The starting design was an antibody Fv modelled against a STAS domain protein from Leptospira. Every structure and binding outcome here was computed, and none was measured.

Target: MSLEIKVSELGQKNSRPIFHLELSGEASIYFVLDWKSKIQSLLDKNPIRIEIDTSSLEKVDSSFVQSLILLKKDSLDRSWDLAILNHPKCLLEFYDLYGLIGFFQDRIRISKKDSSEFKFSYGLEKV

Starting design: VH: QVQLVQSGAEVKKPGASVKVSCKASGYNFANHDLHWVRQAPGQGLEWMGYIFAKKGEIKYNEKFRGKATMTSDTSASTAYMELSSLRSDDTAVYYCARSLSEYYYLYYWGQGTTVTVSS VL: DIVMTQSPSTLSASVGDRVTITCKASQDIDELLAWYQQKPGKAPKLLISDADVLMSGVPSRFSGSGSGTEFTLTISSLQPDDFATYFCQQAEQVPVTFGQGTKLEIK

Structure prediction before any mutation:
Amino acid sequence: MSLEIKVSELGQKNSRPIFHLELSGEASIYFVLDWKSKIQSLLDKNPIRIEIDTSSLEKVDSSFVQSLILLKKDSLDRSWDLAILNHPKCLLEFYDLYGLIGFFQDRIRISKKDSSEFKFSYGLEKV
Amino acid sequence: QVQLVQSGAEVKKPGASVKVSCKASGYNFANHDLHWVRQAPGQGLEWMGYIFAKKGEIKYNEKFRGKATMTSDTSASTAYMELSSLRSDDTAVYYCARSLSEYYYLYYWGQGTTVTVSS
Amino acid sequence: DIVMTQSPSTLSASVGDRVTITCKASQDIDELLAWYQQKPGKAPKLLISDADVLMSGVPSRFSGSGSGTEFTLTISSLQPDDFATYFCQQAEQVPVTFGQGTKLEIK
């Protein structure tokens, strides 16, 4: 199982593109260099926003989560917008363990069936 | 490639019901808001509400609460909207649309379903 | 509900003209505004999001501006394909609301 990355350009503002990424498969240390290379190629285009749909990821590990943390820090340092979307259960386990909801500030939308497996509070999701 | 394909035109009598379908393809149906918008003949656009199947979340425009019922079948990637107790002023084109991300910008649209209510 | 008011209701123009359509919100919506184009018998097409973000595949002659309560859509050099009805839409809160539309006609 490998990492697949599908990229779409949704629009632009002042010649700064908005990218949407769909990730599937395994986002782990075995594939993190491919991931980092791909994301760097997009960053070189000076985007104003990157959205990352993680719903189809079957496996993640700490190396991938660390790469997302660094990407979020870069977005804050260089004033562009990062959104992590449709978090799979495997990613939410890391969010719960490390208390990352408030750091990323993305809306968490999970089924009521799955919500009992996590103890994190709502970040930015309104009730 | 994202597509929304709606059911065909309907002609109904006052007091009847109609159920419009919207079949989605090219994306994970449960992970995105699916909206309904109506447009009466010669009129503007009215937002009716959305369904977010992953959470089972439904938001109605209060104007249509009790008139419209939104449901979905995730295994069929299909959203439904049922209109009850039809009146002549329910005559309109009904669109389904998918928003971008977590914003209410309607980027992908179905072709529309014309519902005509006449005696 | 946030009321969206467009002006003018109808606009007549010639190919090559610069046209501007205005949208006013009844309350502050920051930059959370979209513009749509609709041709007869077709679904609306999203042109602009976040007041000034040009959607992919939309010609660069379209631009948006504004924040708060007043917004504009500008077509810098009108083309034959641009004759349509234009709607603004606020994305600040539910219920999502649209302007009444501006019909752009050939002069």

Residues are numbered sequentially along each chain, not by an antibody scheme. Heavy-chain D33, F52 and E57 gathered around target R109, while heavy-chain N31 met target S55 and N86, and heavy-chain E102 rested against target R107. The light chain's CDR-L2 loop ran along the target strand from E9 to K13, making backbone hydrogen bonds and a salt bridge.

## Trial 1: light-chain S56->G

Light-chain S56, in CDR-L2, hydrogen-bonded to the backbone of target E9 and L10. The binder bearing S56->G was predicted to stick far worse than the starting design. It could not be placed reliably on the target, so the explanation is tentative: glycine removes the hydroxyl and may loosen the loop.

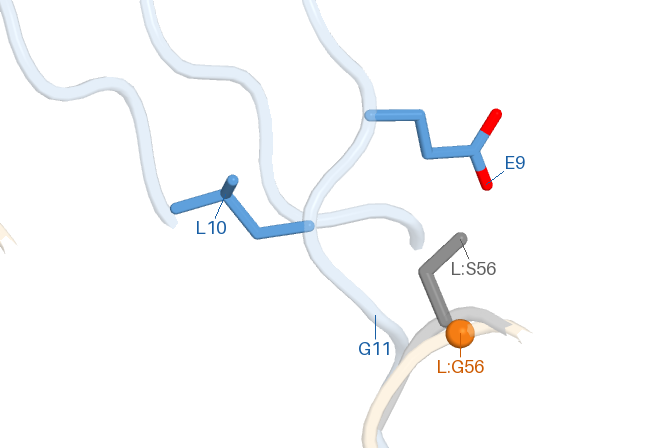
Light-chain S56->G beside target E9, L10 and G11, with the old side chain gray, the new one orange and target residues blue. Each close-up shows one of several predicted models, with close polar atoms joined by dashes; some don't hold up in repeat predictions, and the text doesn't count them.

## Trial 2: heavy-chain K55->D

Heavy-chain K55, in CDR-H2, only grazed target I110. Taken on its own, K55->D appeared to favor predicted binding, and it was carried forward. The aspartate formed a salt bridge with target R109, which probably preferred a negative neighbor to another positive charge.

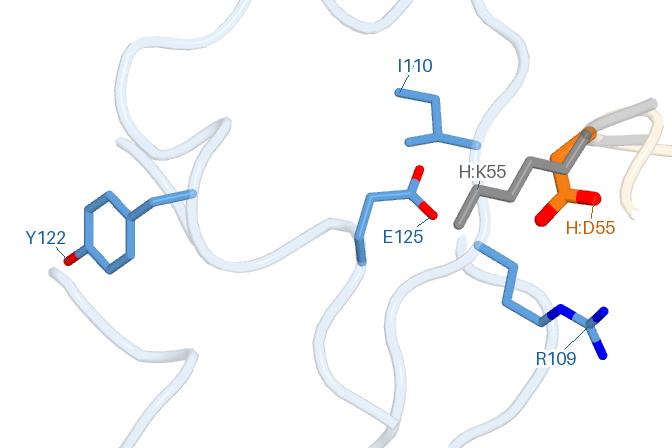
Heavy-chain K55->D near target R109 and I110.

## Trial 3: heavy-chain Y107->A

Heavy-chain Y107, in CDR-H3, had no consistent contact with the target. The Y107->A variant was predicted to engage more strongly than the best design so far, and replaced it. Alanine made no lasting contact either. Heavy-chain K54 now leaned on target I110, but the contacts offer no direct explanation for the gain.

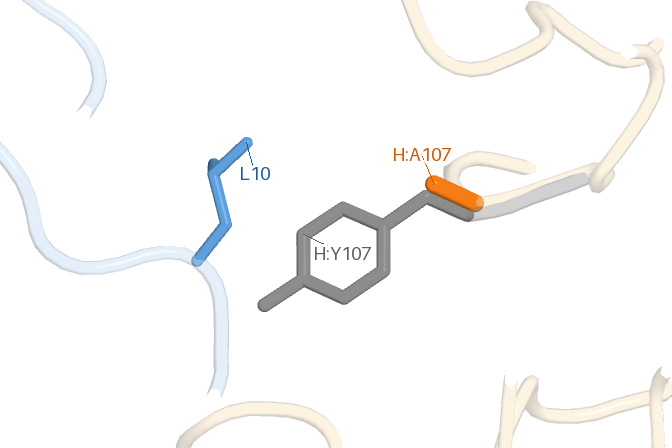
Heavy-chain Y107->A, shown with target L10.

## Trial 4: heavy-chain S101->G

Heavy-chain S101, in CDR-H3, sat against target L85. With S101->G, modelled binding was worse than for the best design so far. Glycine merely brushed target E51 and L85, and the salt bridge to target R49 passed from heavy-chain E102 to light-chain D50. In this setting, lost packing or a more flexible loop may have been costly.

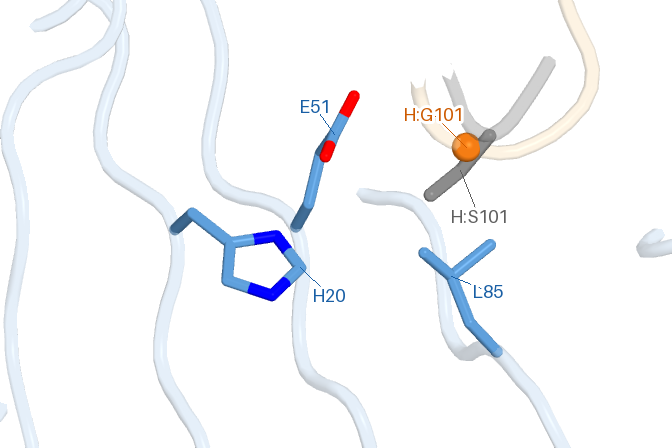
Heavy-chain S101->G with target H20, E51 and L85.

## Trial 5: heavy-chain N31->G

Heavy-chain N31, in CDR-H1, hydrogen-bonded to target S55 and lay against target N86. By itself, N31->G appeared neutral for predicted binding and was not kept. The glycine backbone hydrogen-bonded to target N86 while heavy-chain N28 picked up target S55, which may have compensated for the missing side chain.

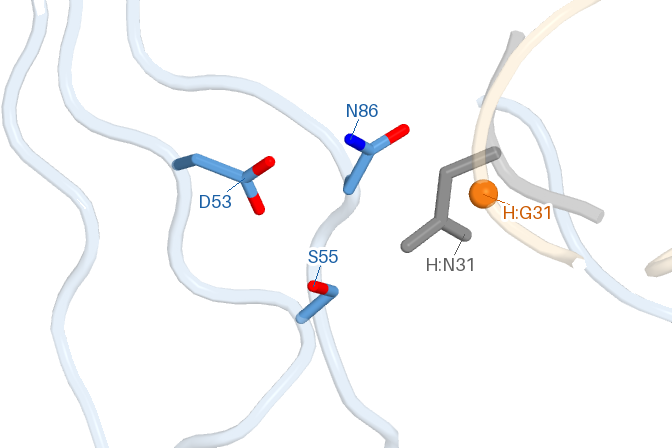
Heavy-chain N31->G near target D53, S55 and N86.

## Trial 6: heavy-chain D33->E

Heavy-chain D33, in CDR-H1, formed a salt bridge with target R109. The D33->E variant was computed to engage about as strongly as the best design so far, which stayed unchanged. Glutamate kept the bridge, suggesting that charge mattered more here than exact length.

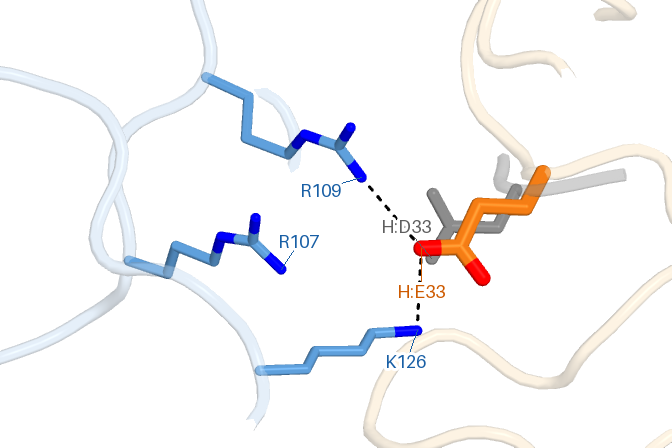
Heavy-chain D33->E with target R107 and R109.

## Trial 7: heavy-chain F52->Y and K54->Y, light-chain S56->W

In CDR-H2, heavy-chain F52 touched target R109, and heavy-chain K54 touched target I110 and S111. Light-chain S56 hydrogen-bonded to the target backbone from E9 to G11. The binder bearing all three mutations was predicted to stick worse than the best design so far.

Both tyrosines kept their packing and added hydrogen bonds, to target N86 and the backbone of target H87. Tryptophan packed against the strand and preserved the backbone pairing with target L10, but lost serine's side-chain hydrogen bonds. That loss would fit trial 1, although no single mutation can be blamed.

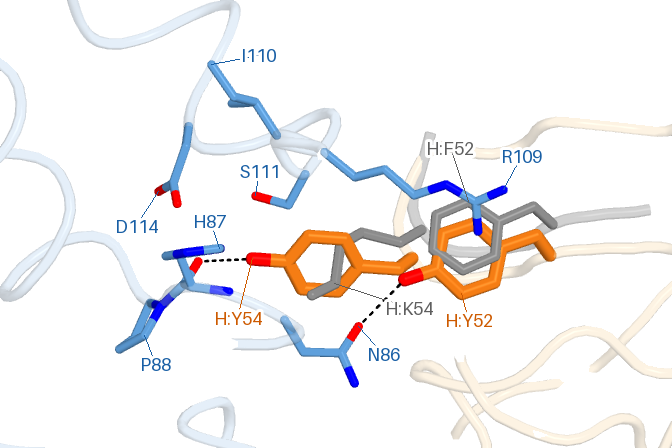
Heavy-chain F52->Y and K54->Y with target N86, H87, R109, I110 and S111.

## Trial 8: heavy-chain E102->N

Heavy-chain E102, in CDR-H3, at this stage lay against target R49 in a salt bridge. On its own, E102->N looked neutral for modelled binding and was not adopted. Asparagine only skimmed target L85, R107 and V127, so the bridge apparently contributed little in this pose.

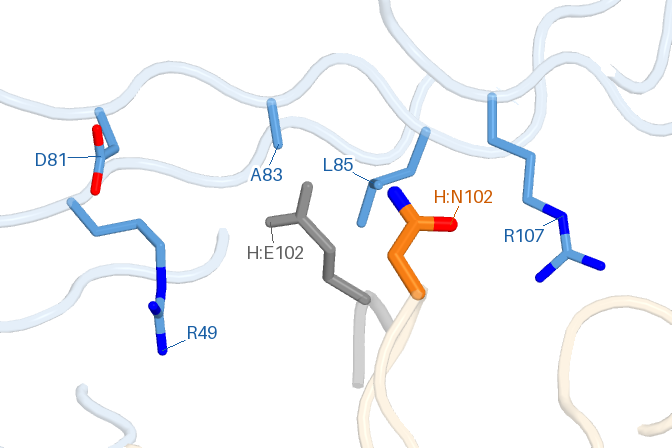
Heavy-chain E102->N with target R49, L85 and R107.

## Trial 9: heavy-chain S101->G, Y105->T and A107->Y

Of these CDR-H3 residues, only heavy-chain S101 had a consistent partner, target L85. The triple variant was predicted to engage more strongly than the best design so far, and all three mutations were carried forward.

The new residues made little contact themselves, but the pose shifted. The backbone of heavy-chain G26 now hydrogen-bonded to target K6, and heavy-chain N28 bonded to target S56. The glycine alone had fared worse, and the restored tyrosine undid an earlier gain, so the combination may have worked by reseating the binder. The threonine was never tested separately.

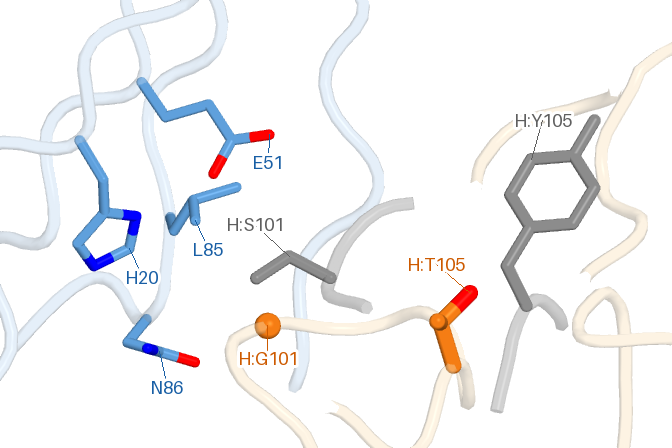
Heavy-chain S101->G and Y105->T with target H20, E51, L85 and N86.

## Trial 10: heavy-chain D33->P

Heavy-chain D33 still held its salt bridge to target R109. The binder bearing D33->P was expected to stick far worse than the best design so far. Proline hardly reached the arginine, and heavy-chain N28 lost its bond to target S56. Removing the charge probably hurt, and proline may also have distorted the loop.

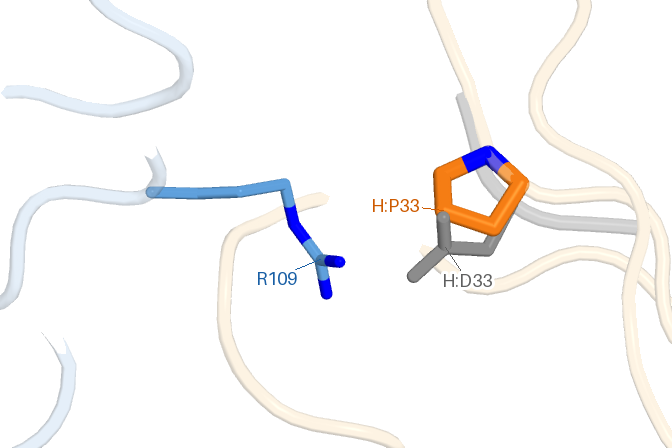
Heavy-chain D33->P beside target R109.

## Trial 11: heavy-chain N31->Y

Heavy-chain N31 now rested on target S55 and hydrogen-bonded to target S56. Taken alone, N31->Y appeared to disfavor predicted binding. Tyrosine kept the packing but not the hydrogen bond, and light-chain E92 lost its hold on target R107. Since glycine was tolerated in the earlier pose, bulk may have been the problem.

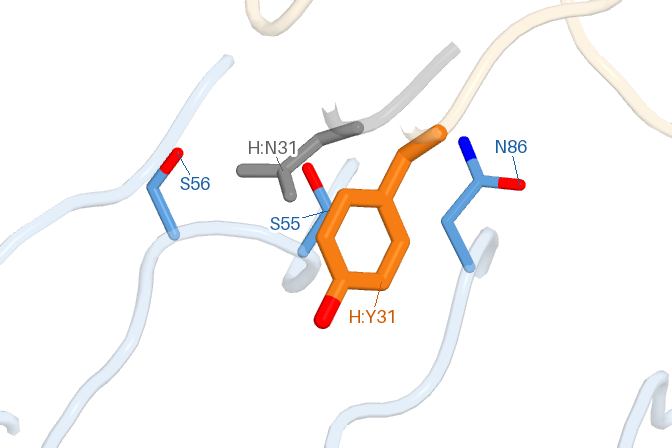
Heavy-chain N31->Y near target S55, S56 and N86.

## Trial 12: heavy-chain Y103->D

Heavy-chain Y103, in CDR-H3, lay against target R107. The Y103->D variant was computed to engage less strongly than the best design so far. Despite its complementary charge, aspartate found no stable partner, and neighboring contacts with the arginine thinned. This position seemed to need packing surface more than charge.

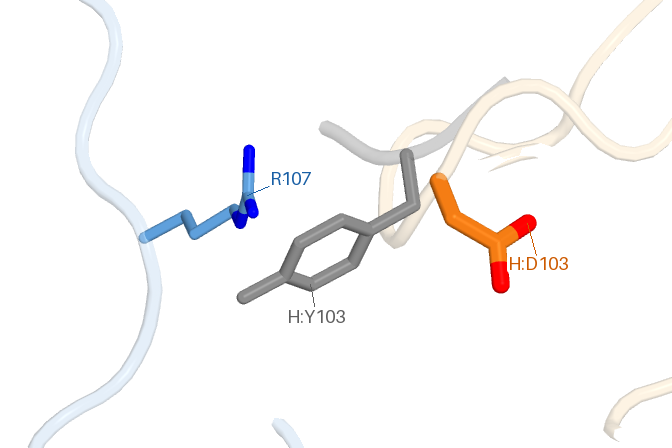
Heavy-chain Y103->D beside target R107.

## Trial 13: heavy-chain E102->S

In the shifted pose, heavy-chain E102 nestled against target L85 and R107 and hydrogen-bonded to the backbone of target N86. With E102->S, the binder was predicted to stick far worse than the best design so far. Serine retained only a hydrogen bond from its backbone to target R107, and light-chain E92 lost its salt bridge there. Serine was probably too short. The tolerated asparagine of trial 8 was longer and sat in a different pose.

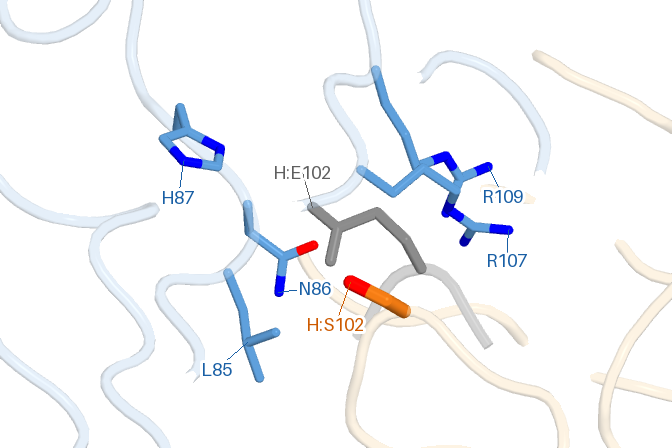
Heavy-chain E102->S with target L85, N86 and R107.

## Trial 14: heavy-chain D33->R, F52->L and Y103->L

Heavy-chain D33 paired with target R109, heavy-chain F52 grazed it, and heavy-chain Y103 rested on target R107. Together, the three mutations appeared to strongly disfavor predicted binding. The new arginine put a positive charge beside target R109, heavy-chain L52 made no lasting contact, and heavy-chain L103 still packed against target R107. Repulsion is a plausible cause, though the mutations were not separated.

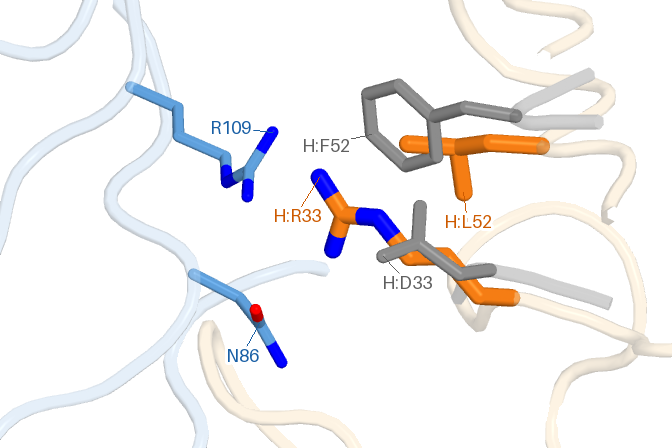
Heavy-chain D33->R and F52->L with target N86 and R109.

## What this target wants

The best design overall came from trial 9, with a confidently modelled interface and far better predicted binding than the start. Its net changes were heavy-chain K55->D, S101->G and Y105->T.

Final design: VH: QVQLVQSGAEVKKPGASVKVSCKASGYNFANHDLHWVRQAPGQGLEWMGYIFAKDGEIKYNEKFRGKATMTSDTSASTAYMELSSLRSDDTAVYYCARSLGEYYTLYYWGQGTTVTVSS VL: DIVMTQSPSTLSASVGDRVTITCKASQDIDELLAWYQQKPGKAPKLLISDADVLMSGVPSRFSGSGSGTEFTLTISSLQPDDFATYFCQQAEQVPVTFGQGTKLEIK

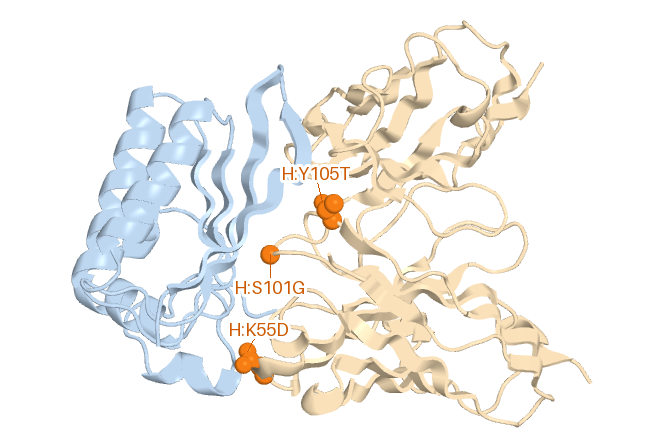
The final complex, with the target pale blue, the binder pale orange and side chains that differ from the start as orange spheres.

The predictions favor acidic side chains near target R109: aspartate or glutamate at heavy-chain 33, and aspartate over lysine at heavy-chain 55. Around target R107 in the final pose, they favor glutamate's reach at heavy-chain 102 and a large packing side chain at heavy-chain 103, with light-chain E92 supplying the salt bridge. Along the target strand, they favor a small hydrogen-bonding serine at light-chain 56, alongside backbone pairing from light-chain L54 and a salt bridge from light-chain D52 to target K13.

They argue against proline at heavy-chain 33, a bulky ring at heavy-chain 31, serine at heavy-chain 102, aspartate at heavy-chain 103 and glycine at light-chain 56. Arginine at heavy-chain 33 and tryptophan at light-chain 56 are also suspect, though both were seen only in combinations. CDR-H3 mutations are best judged together, because their predicted effects seemed to depend on their neighbors and on the pose.